# Fitting a helical minibinder to an elongation factor sheet

A β-sheet surface that mixes hydrophobic side chains with acids and bases poses a problem of registration: a partner must cover the nonpolar groups without stranding the charges beside them. Such a site was presented by a translation elongation factor EFTu/EF1A C-terminal domain-containing protein from Flavobacteriaceae, against which a 94-residue minibinder laid two helices. All structures and binding effects described here were computed, and none was measured.

Target sequence: MENKPHFTALLTYLNEEESGKSTPYLNGTRAGFLFSYQNKIVFGNKNFTEQDLVYPSDIVKTEITLFTNIATLNKIYVGLDFDFFEGDVLIGKGIITKLLDSDFVAE

Starting binder: NEKEGREKITKEEAEEILKALEKQVKFYRDALSKGDKKLVDRYFRNINILLRTLKEQIDENDKVPVQLVEFIKEQSKNQIKELYDELKKKEEKQ

Predicted structure:
């Protein structure tokens, strides 16, 4: 019931040449997130707050909810970047712009 | 109200992006001093993404203080260009 988003990030999707995909991406899909400070993918959901579809090369504001106990992660902070995947395919990169869960406050 | 939200970032969101940009520039300089090419490229890309986002909002919206954004764009652009040029020179010397 209270699955609040953990943070807001700007996601940058790979272009058609980088991904080999020219079709749009749906909202609300699951993704794997690889933060720059760790070696393991953390899974979660993405919600585009201002649009339903995203095309290759788009930059989109997204709320992200991770499927893990966030207290077990290394600290998350504004400016932290990550890669995100659907399956084992790199889809794009992201940068955290706002922390929504106070337990994440760092520096 | 929840309906058709914002089409553009708010002043608060712009300030959050500027804060993220400041961190990326710091990380970029640190990576360059360590000679970590992978991190340099990573942070350089992040800086360009943040700058592009701010520029699009400035061009279409006056919600962000113009003086602050212009200052950040100028400082970040010069620093990034200088450091990127330095990285390229290091790659070519070998």
């Amino acid at each position: 019931m209270e699955n609040k988003p953990h943070f807001t990030a700007l996601l940058t999707y790979l272009n058609e040449e980088e991904s080999g995909k020219s079709t749009p991406y749906l909202n609300g899909t699951r993704a794997g997130f690889l933060f720059s400070y760790q070696n393991k993918i953390v899974f979660g959901n993405k919600n585009f707050t201002e649009q339903d579809l995203v095309y290759p090369s788009d930059i989109v504001k997204t709320e992200i909810t991770l499927f893990t106990n966030i207290a077990t992660l290394n600290k998350i902070y504004v400016g932290l970047d990550f890669d995100f995947f659907e399956g084992d395919v790199l889809i794009g990169k992201g940068i955290i712009t706002k922390l929504l869960d106070s337990d994440f406050v760092a520096e | 109200n929840e309906k058709e939200g914002r089409e553009k970032i708010t002043k608060e969101e712009a300030e959050e992006i500027l804060k993220a940009l400041e961190k990326q520039v710091k990380f970029y300089r640190d990576a360059l001093s360590k000679g970590d090419k992978k991190l340099v490229d990573r942070y350089f890309r992040n800086i360009n993404i943040l700058l592009r986002t701010l520029k699009e909002q400035i061009d279409e919206n006056d919600k962000v203080p113009v003086q602050l954004v212009e200052f950040i764009k100028e400082q970040s652009k010069n620093q990034i260009k200088e450091l990127y040029d330095e990285l390229k020179k290091k790659e070519e010397k070998q």

Every substitution was made in the binder, and each round was built on and compared with the best design so far.

## Round 1: E16L, I17L, R42S, I49R

Binder E16 and R42 formed salt bridges with target K98 and D81, while I17 and I49 rested on target L10 and T12. Replacing all four was predicted to impair binding severely, and no reliable pose emerged. Lost ion pairs or the bulky new arginine could have been responsible.

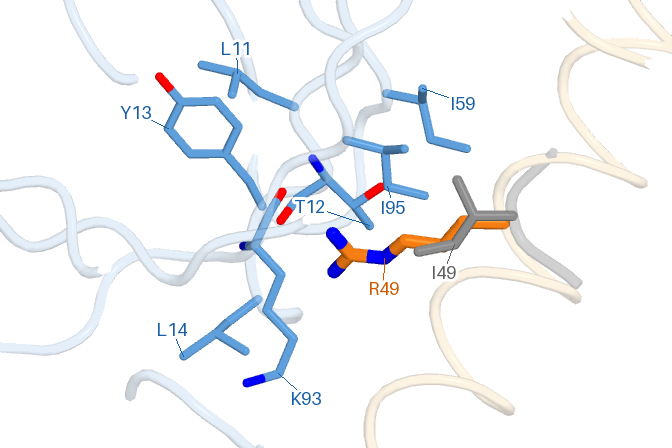
I49R overlaid on the earlier pose near target T12, I59 and K93, with the old side chain gray, the new one orange and target residues blue. The close-ups each come from a single predicted structure, whose polar contacts are dashed; the discussion ignores those that don't recur across predictions.

## Round 2: R42Q

Binder R42, on helix 2, lay against target S36 and paired with D81. With glutamine there, the modelled interaction got weaker and the pose became uncertain. Glutamine can donate hydrogen bonds but carries no charge, which suggests that the ion pair mattered.

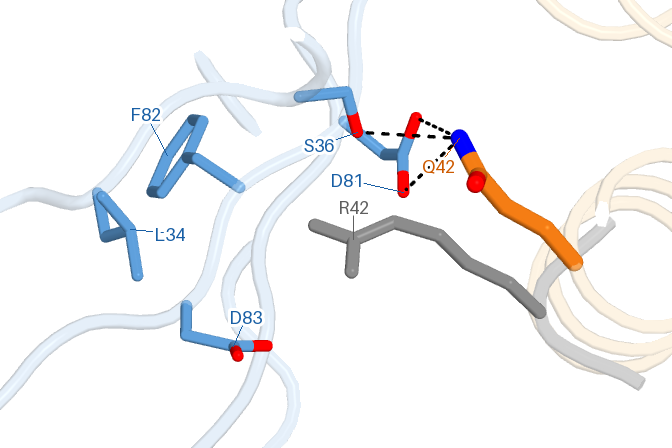
R42Q beside target S36, D81, F82 and D83.

## Round 3: L50M

Binder L50 packed against target I95 from helix 2. Methionine was predicted to impair binding, so the starting design remained in place. No dependable pose was obtained, but branched leucine may have fitted I95 better than a longer, more flexible chain.

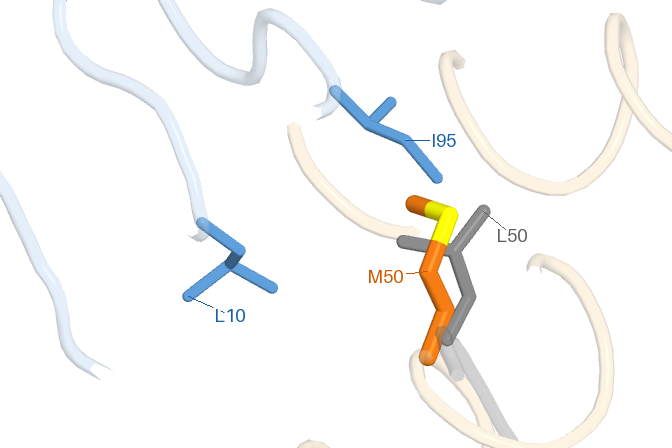
L50M near target L10 and I95.

## Round 4: K3R

Binder K3 sat in the N-terminal loop without a lasting target contact. Arginine strengthened the modelled interaction and was carried forward. It made no steady contact either, so the contacts left the gain unexplained.

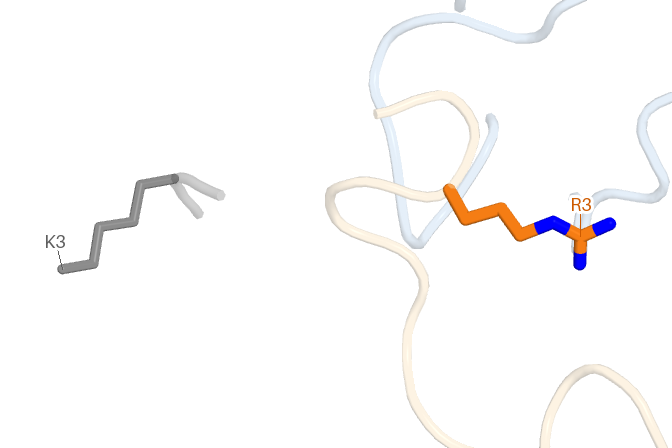
K3R, with the old binder overlaid on the new pose and no target residue near enough to draw.

## Round 5: E7R, I49A

Binder loop residue E7 lay near the like-charged target E50, and I49 covered target T12. The pair of substitutions was predicted to impair binding and was dropped. R7 formed a salt bridge with E50 and binder R52 reached target I59, but A49 only grazed T12 and I59. Lost packing may have outweighed the new ion pair, as may the closeness of R7 to target K61.

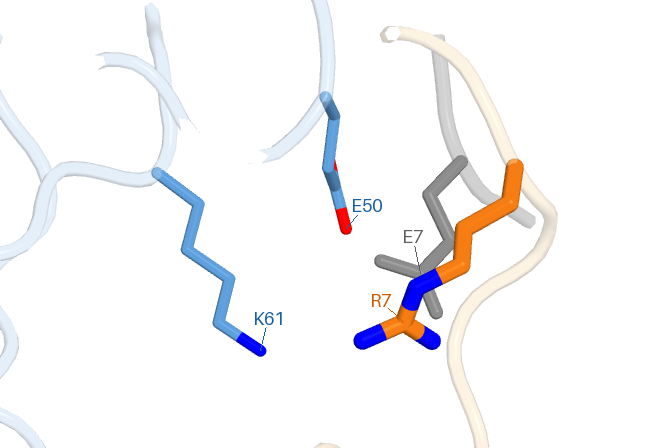
E7R with target E50 and K61.

## Round 6: Y43H, R45D

On helix 2, Y43 brushed target D81, while R45, near target K93 in the starting design, now had no steady partner. The modelled interaction got stronger, and both substitutions were kept.

D45 formed a salt bridge with K93, whereas H43 still only brushed D81. Binder Q24 gained a hydrogen bond to D81, and R42 engaged target D83 and the F82 backbone, although binder I17 lost its packing on L10 and N46 its hydrogen bond to D81. Better charge matching is a plausible cause, but neither substitution was tested alone.

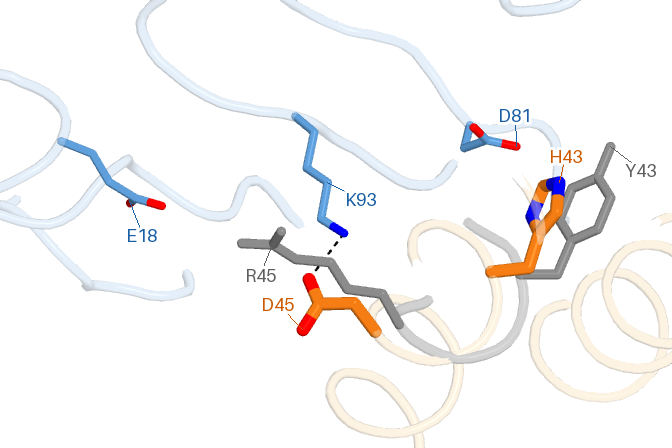
R45D and Y43H with target E18, D81 and K93.

## Round 7: E13D

Binder E13 reached from helix 1 to form a salt bridge with target K61. Shortening it was predicted to impair binding. D13 held no steady contact, so the same charge, one methylene shorter, apparently could not span the gap.

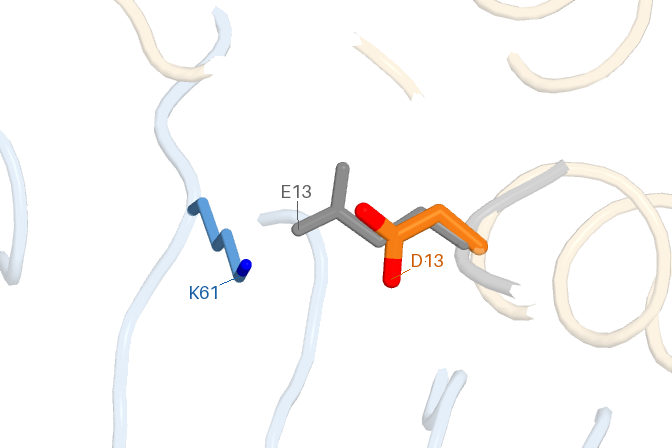
E13D opposite target K61.

## Round 8: N46H, I49V

Binder N46 hydrogen-bonded to target K93 and lay on I95, while binder I49 covered target T12 and I59. The modelled interaction became far weaker, with no trustworthy pose. Histidine may have crowded its site, or the smaller valine may have left a gap.

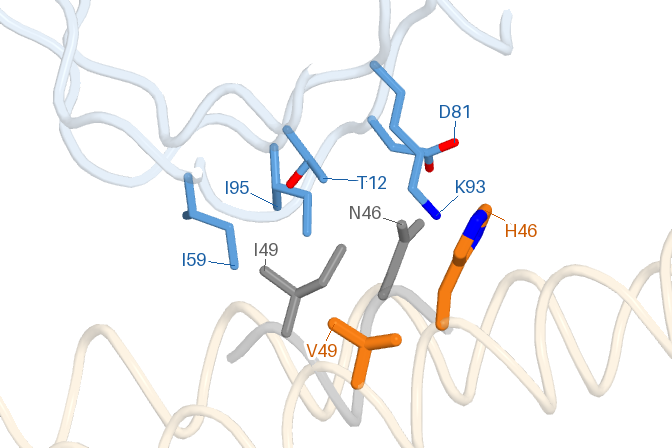
N46H and I49V overlaid on the earlier pose near target T12, I59, K93 and I95.

## Round 9: E13D, F27D, R42M, D45I

Binder E13, R42 and D45 made salt bridges to target K61, D81/D83 and K93, and binder F27 leaned on target Y77. Changing them together was predicted to impair binding greatly. The binder could not be placed reliably, probably because several ion pairs and an aromatic contact were removed at once.

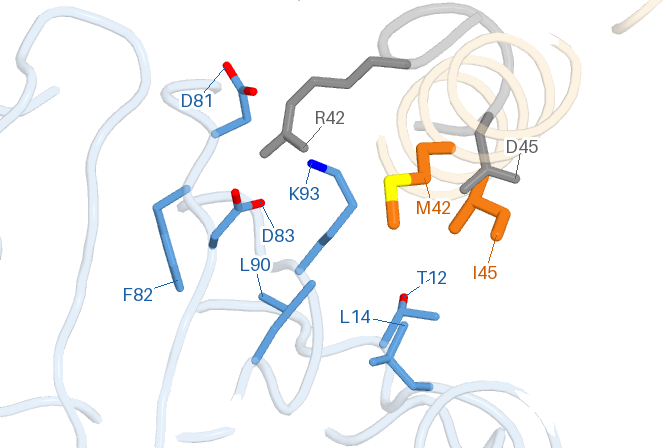
R42M and D45I near target D81, F82, D83 and K93.

## Round 10: K19L

Binder K19, on helix 1, only skimmed target V78. Leucine left predicted binding essentially unchanged and was not adopted. It touched V78 just as lightly, and binder I49 lost its contact with target I59. Position 19 seemed too peripheral for added hydrophobicity to help.

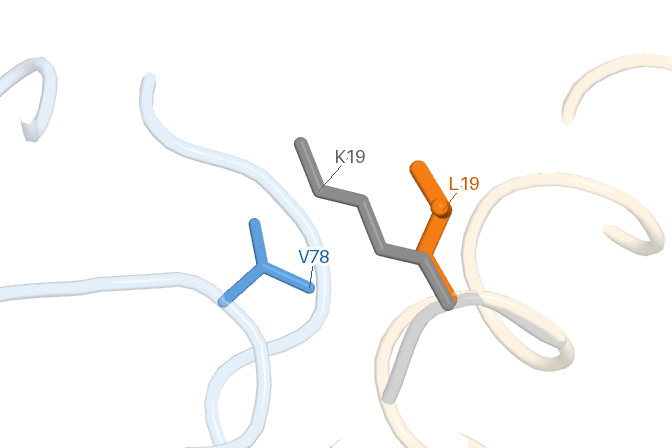
K19L beside target V78.

## Round 11: E16M, A20H

On helix 1, E16 paired with target K98, and A20 lightly touched target V78, G79, I95 and I96. The modelled interaction weakened sharply, leaving no credible pose. An imidazole may not have fitted so close to the sheet, although the lost salt bridge could also have contributed.

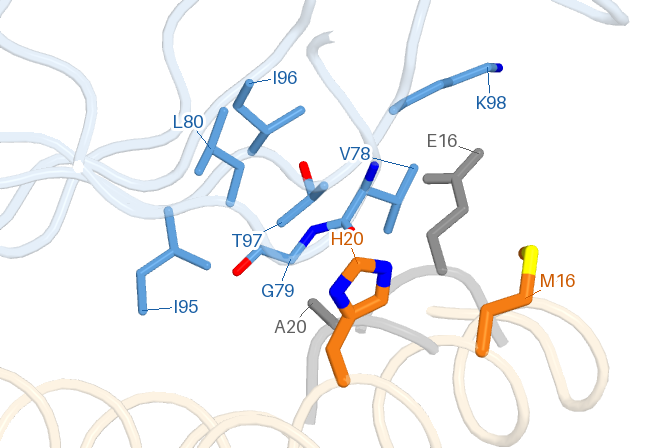
E16M and A20H overlaid on the earlier pose near target V78, G79, I96 and K98.

## Round 12: A20L, F27Y

Binder A20 faced the strands around target G79 and I96, and F27 lay against target Y77. Enlarging both was predicted to impair binding severely. Without a reliable pose the cause remained open, but crowding at position 20 would fit both this round and the previous one.

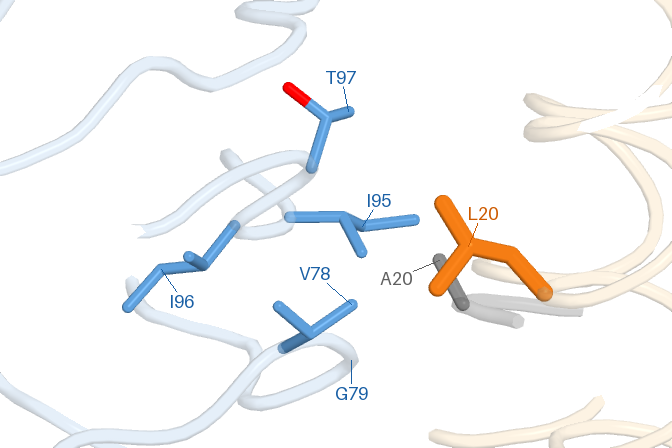
A20L among target V78, G79, I95, I96 and T97.

## Round 13: E2Y, E7M, E16D, K23T

Binder loop residues E2 and E7 had no steady contacts at this stage. On helix 1, E16 paired with target K98, and K23 lay over target Y77 and G79. The combination was predicted to improve binding, and all four substitutions were carried forward.

Y2 stayed unengaged, but M7 settled onto target L10, I59, V60 and K61. D16 packed against T97 and K98 without the salt bridge, and T23 kept its predecessor's contacts while hydrogen-bonding to the V78 backbone. The new nonpolar packing and hydrogen bond probably helped, though their shares could not be separated.

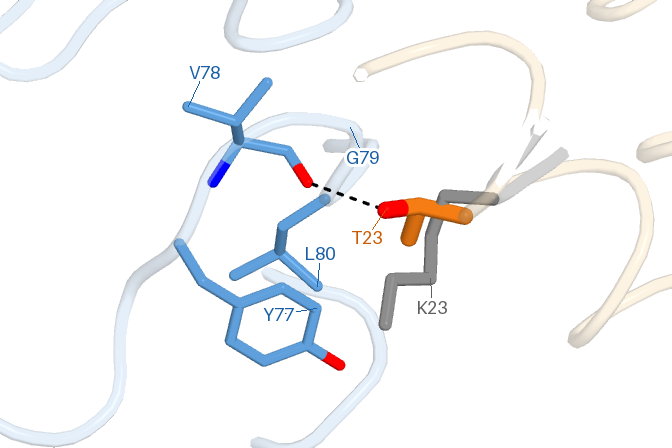
K23T with target Y77, V78, G79 and L80.

## Round 14: F27L, N46D

Binder F27 covered target Y77 and L80, and N46 contacted target K93 and I95. The modelled interaction stayed about as strong, and neither substitution was kept. L27 made only glancing contacts, while D46 formed a salt bridge with K93 but sat near the acidic target D81. Gains and losses may have cancelled.

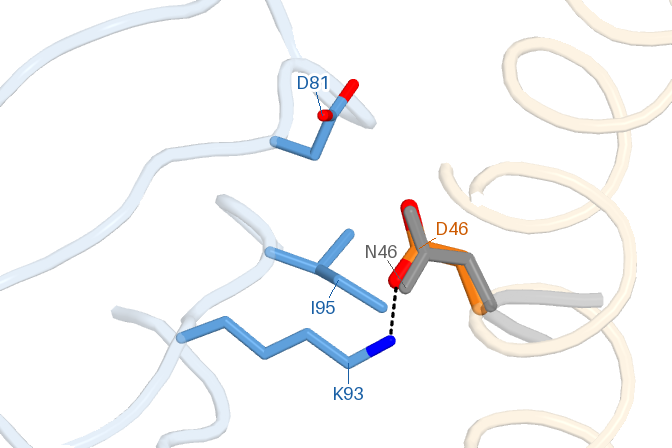
N46D with target D81, K93 and I95.

## Round 15: M7A, D16E, A20P, L50E

Binder M7 covered the patch around target L10 and I59, D16 touched target T97 and K98, A20 skimmed the sheet, and L50 met target I95. A large loss of binding was predicted, and no clear pose emerged. Likely liabilities included the truncated methionine, a proline within helix 1 and a carboxylate facing nonpolar I95.

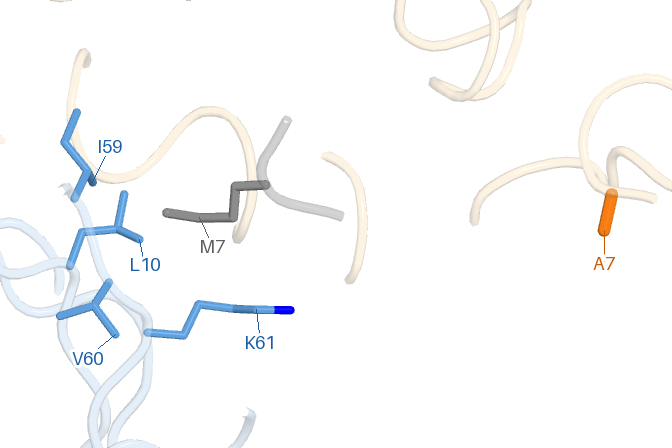
M7A overlaid on the earlier pose near target L10, I59, V60 and K61.

## Round 16: A20G, N46D

Binder A20 sat just off target V78 and G79, and N46 hydrogen-bonded to target K93. The modelled interaction got much weaker, and the pose was unresolved. Because N46D had been tolerated alongside F27L, suspicion fell on glycine, which lacks alanine's methyl group and tends to destabilize helices.

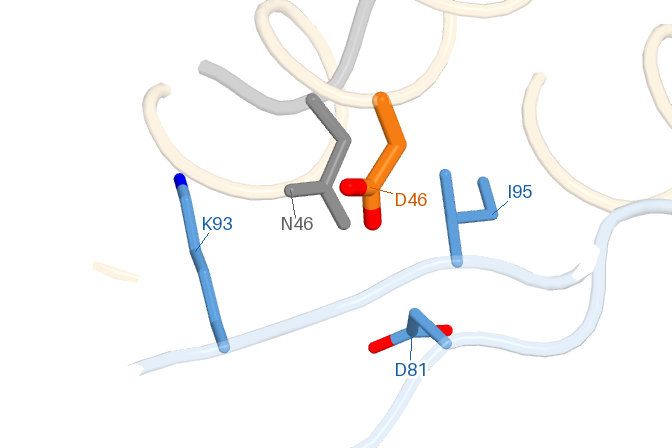
N46D near target D81, K93 and I95.

## Round 17: T53V

Binder T53, on helix 2, rested on target L10. Valine was predicted to improve binding and was retained. It touched L10 only lightly, so closer packing did not explain the gain. Exchanging a hydroxyl for a methyl may have suited the nonpolar surroundings.

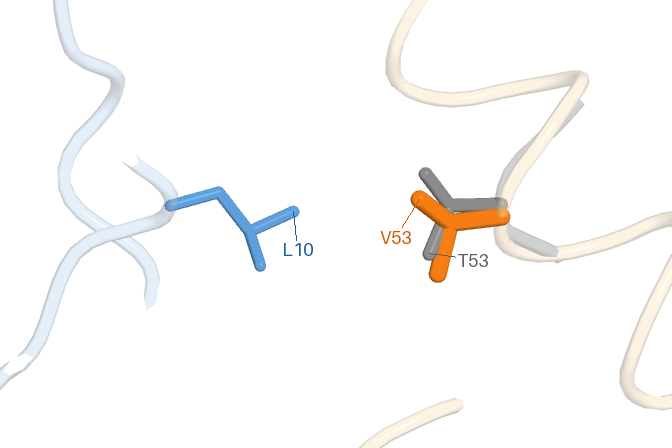
T53V beside target L10.

## Round 18: I9M, E13Q, K19V, N46D

Binder I9 and K19 grazed target K61 and V78, E13 paired with K61, and N46 hydrogen-bonded to target K93. The modelled interaction weakened, and the set was discarded.

The binder adopted a different pose. M9 and Q13 met target I59, Q13 also touched L10, V19 had no steady partner, and D46 hydrogen-bonded to target Y37 and Y77 near D81. These contacts apparently did not repay the loss of the K61 and K93 pairings.

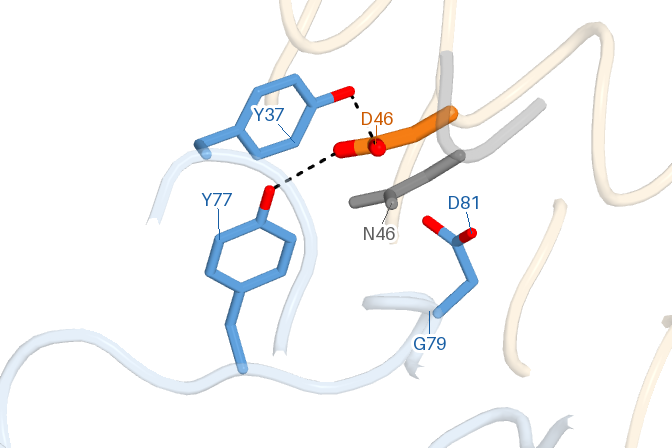
N46D near target Y37, Y77 and D81, with the old binder overlaid on the new pose.

## The resulting design

The best design overall came from round 17. It carried E2Y, K3R, E7M, E16D, K23T, Y43H, R45D and T53V, and was predicted to bind far better than the start, with a confidently modelled interface.

Final binder: NYREGRMKITKEEAEDILKALETQVKFYRDALSKGDKKLVDRHFDNINILLRVLKEQIDENDKVPVQLVEFIKEQSKNQIKELYDELKKKEEKQ

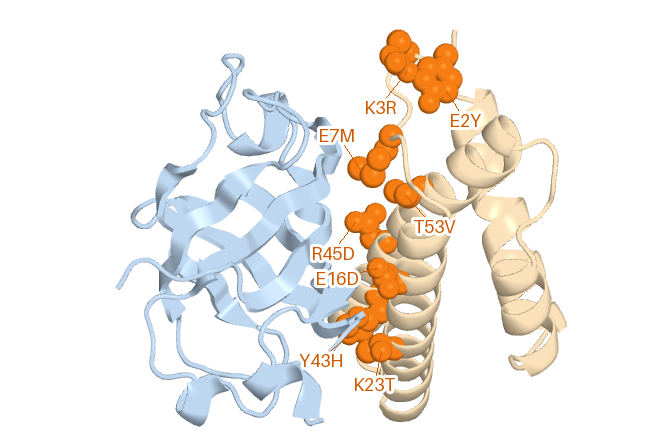
The whole final complex, with the target pale blue, the binder pale orange and side chains that differ from the start as orange spheres.

## What this target wants from a binder

The predictions favored charges matched in both sign and reach: binder R42 against target D81 and D83, an acid at 45 opposite target K93, and glutamate rather than aspartate at 13 for target K61. Neutral polar residues supplied hydrogen bonds, from T23 and Q24 to the target backbone at V78 and G79, from H43 to Y37, and from N46 to K93.

The favored nonpolar surface placed binder M7 and I17 on target L10, F27 on Y37, Y77 and L80, I49 on T12 and L50 on I95. Single substitutions supported leucine over methionine at 50 and valine over threonine at 53, whereas the evidence for M7 came only from combined changes.

The predictions argued against neutralizing R42 and, less directly, against replacing I49 or A20. Every variant that lost this alanine was predicted to bind far more weakly, although each carried other substitutions. A small, helix-forming side chain appeared to suit the place where helix 1 passed close to the sheet.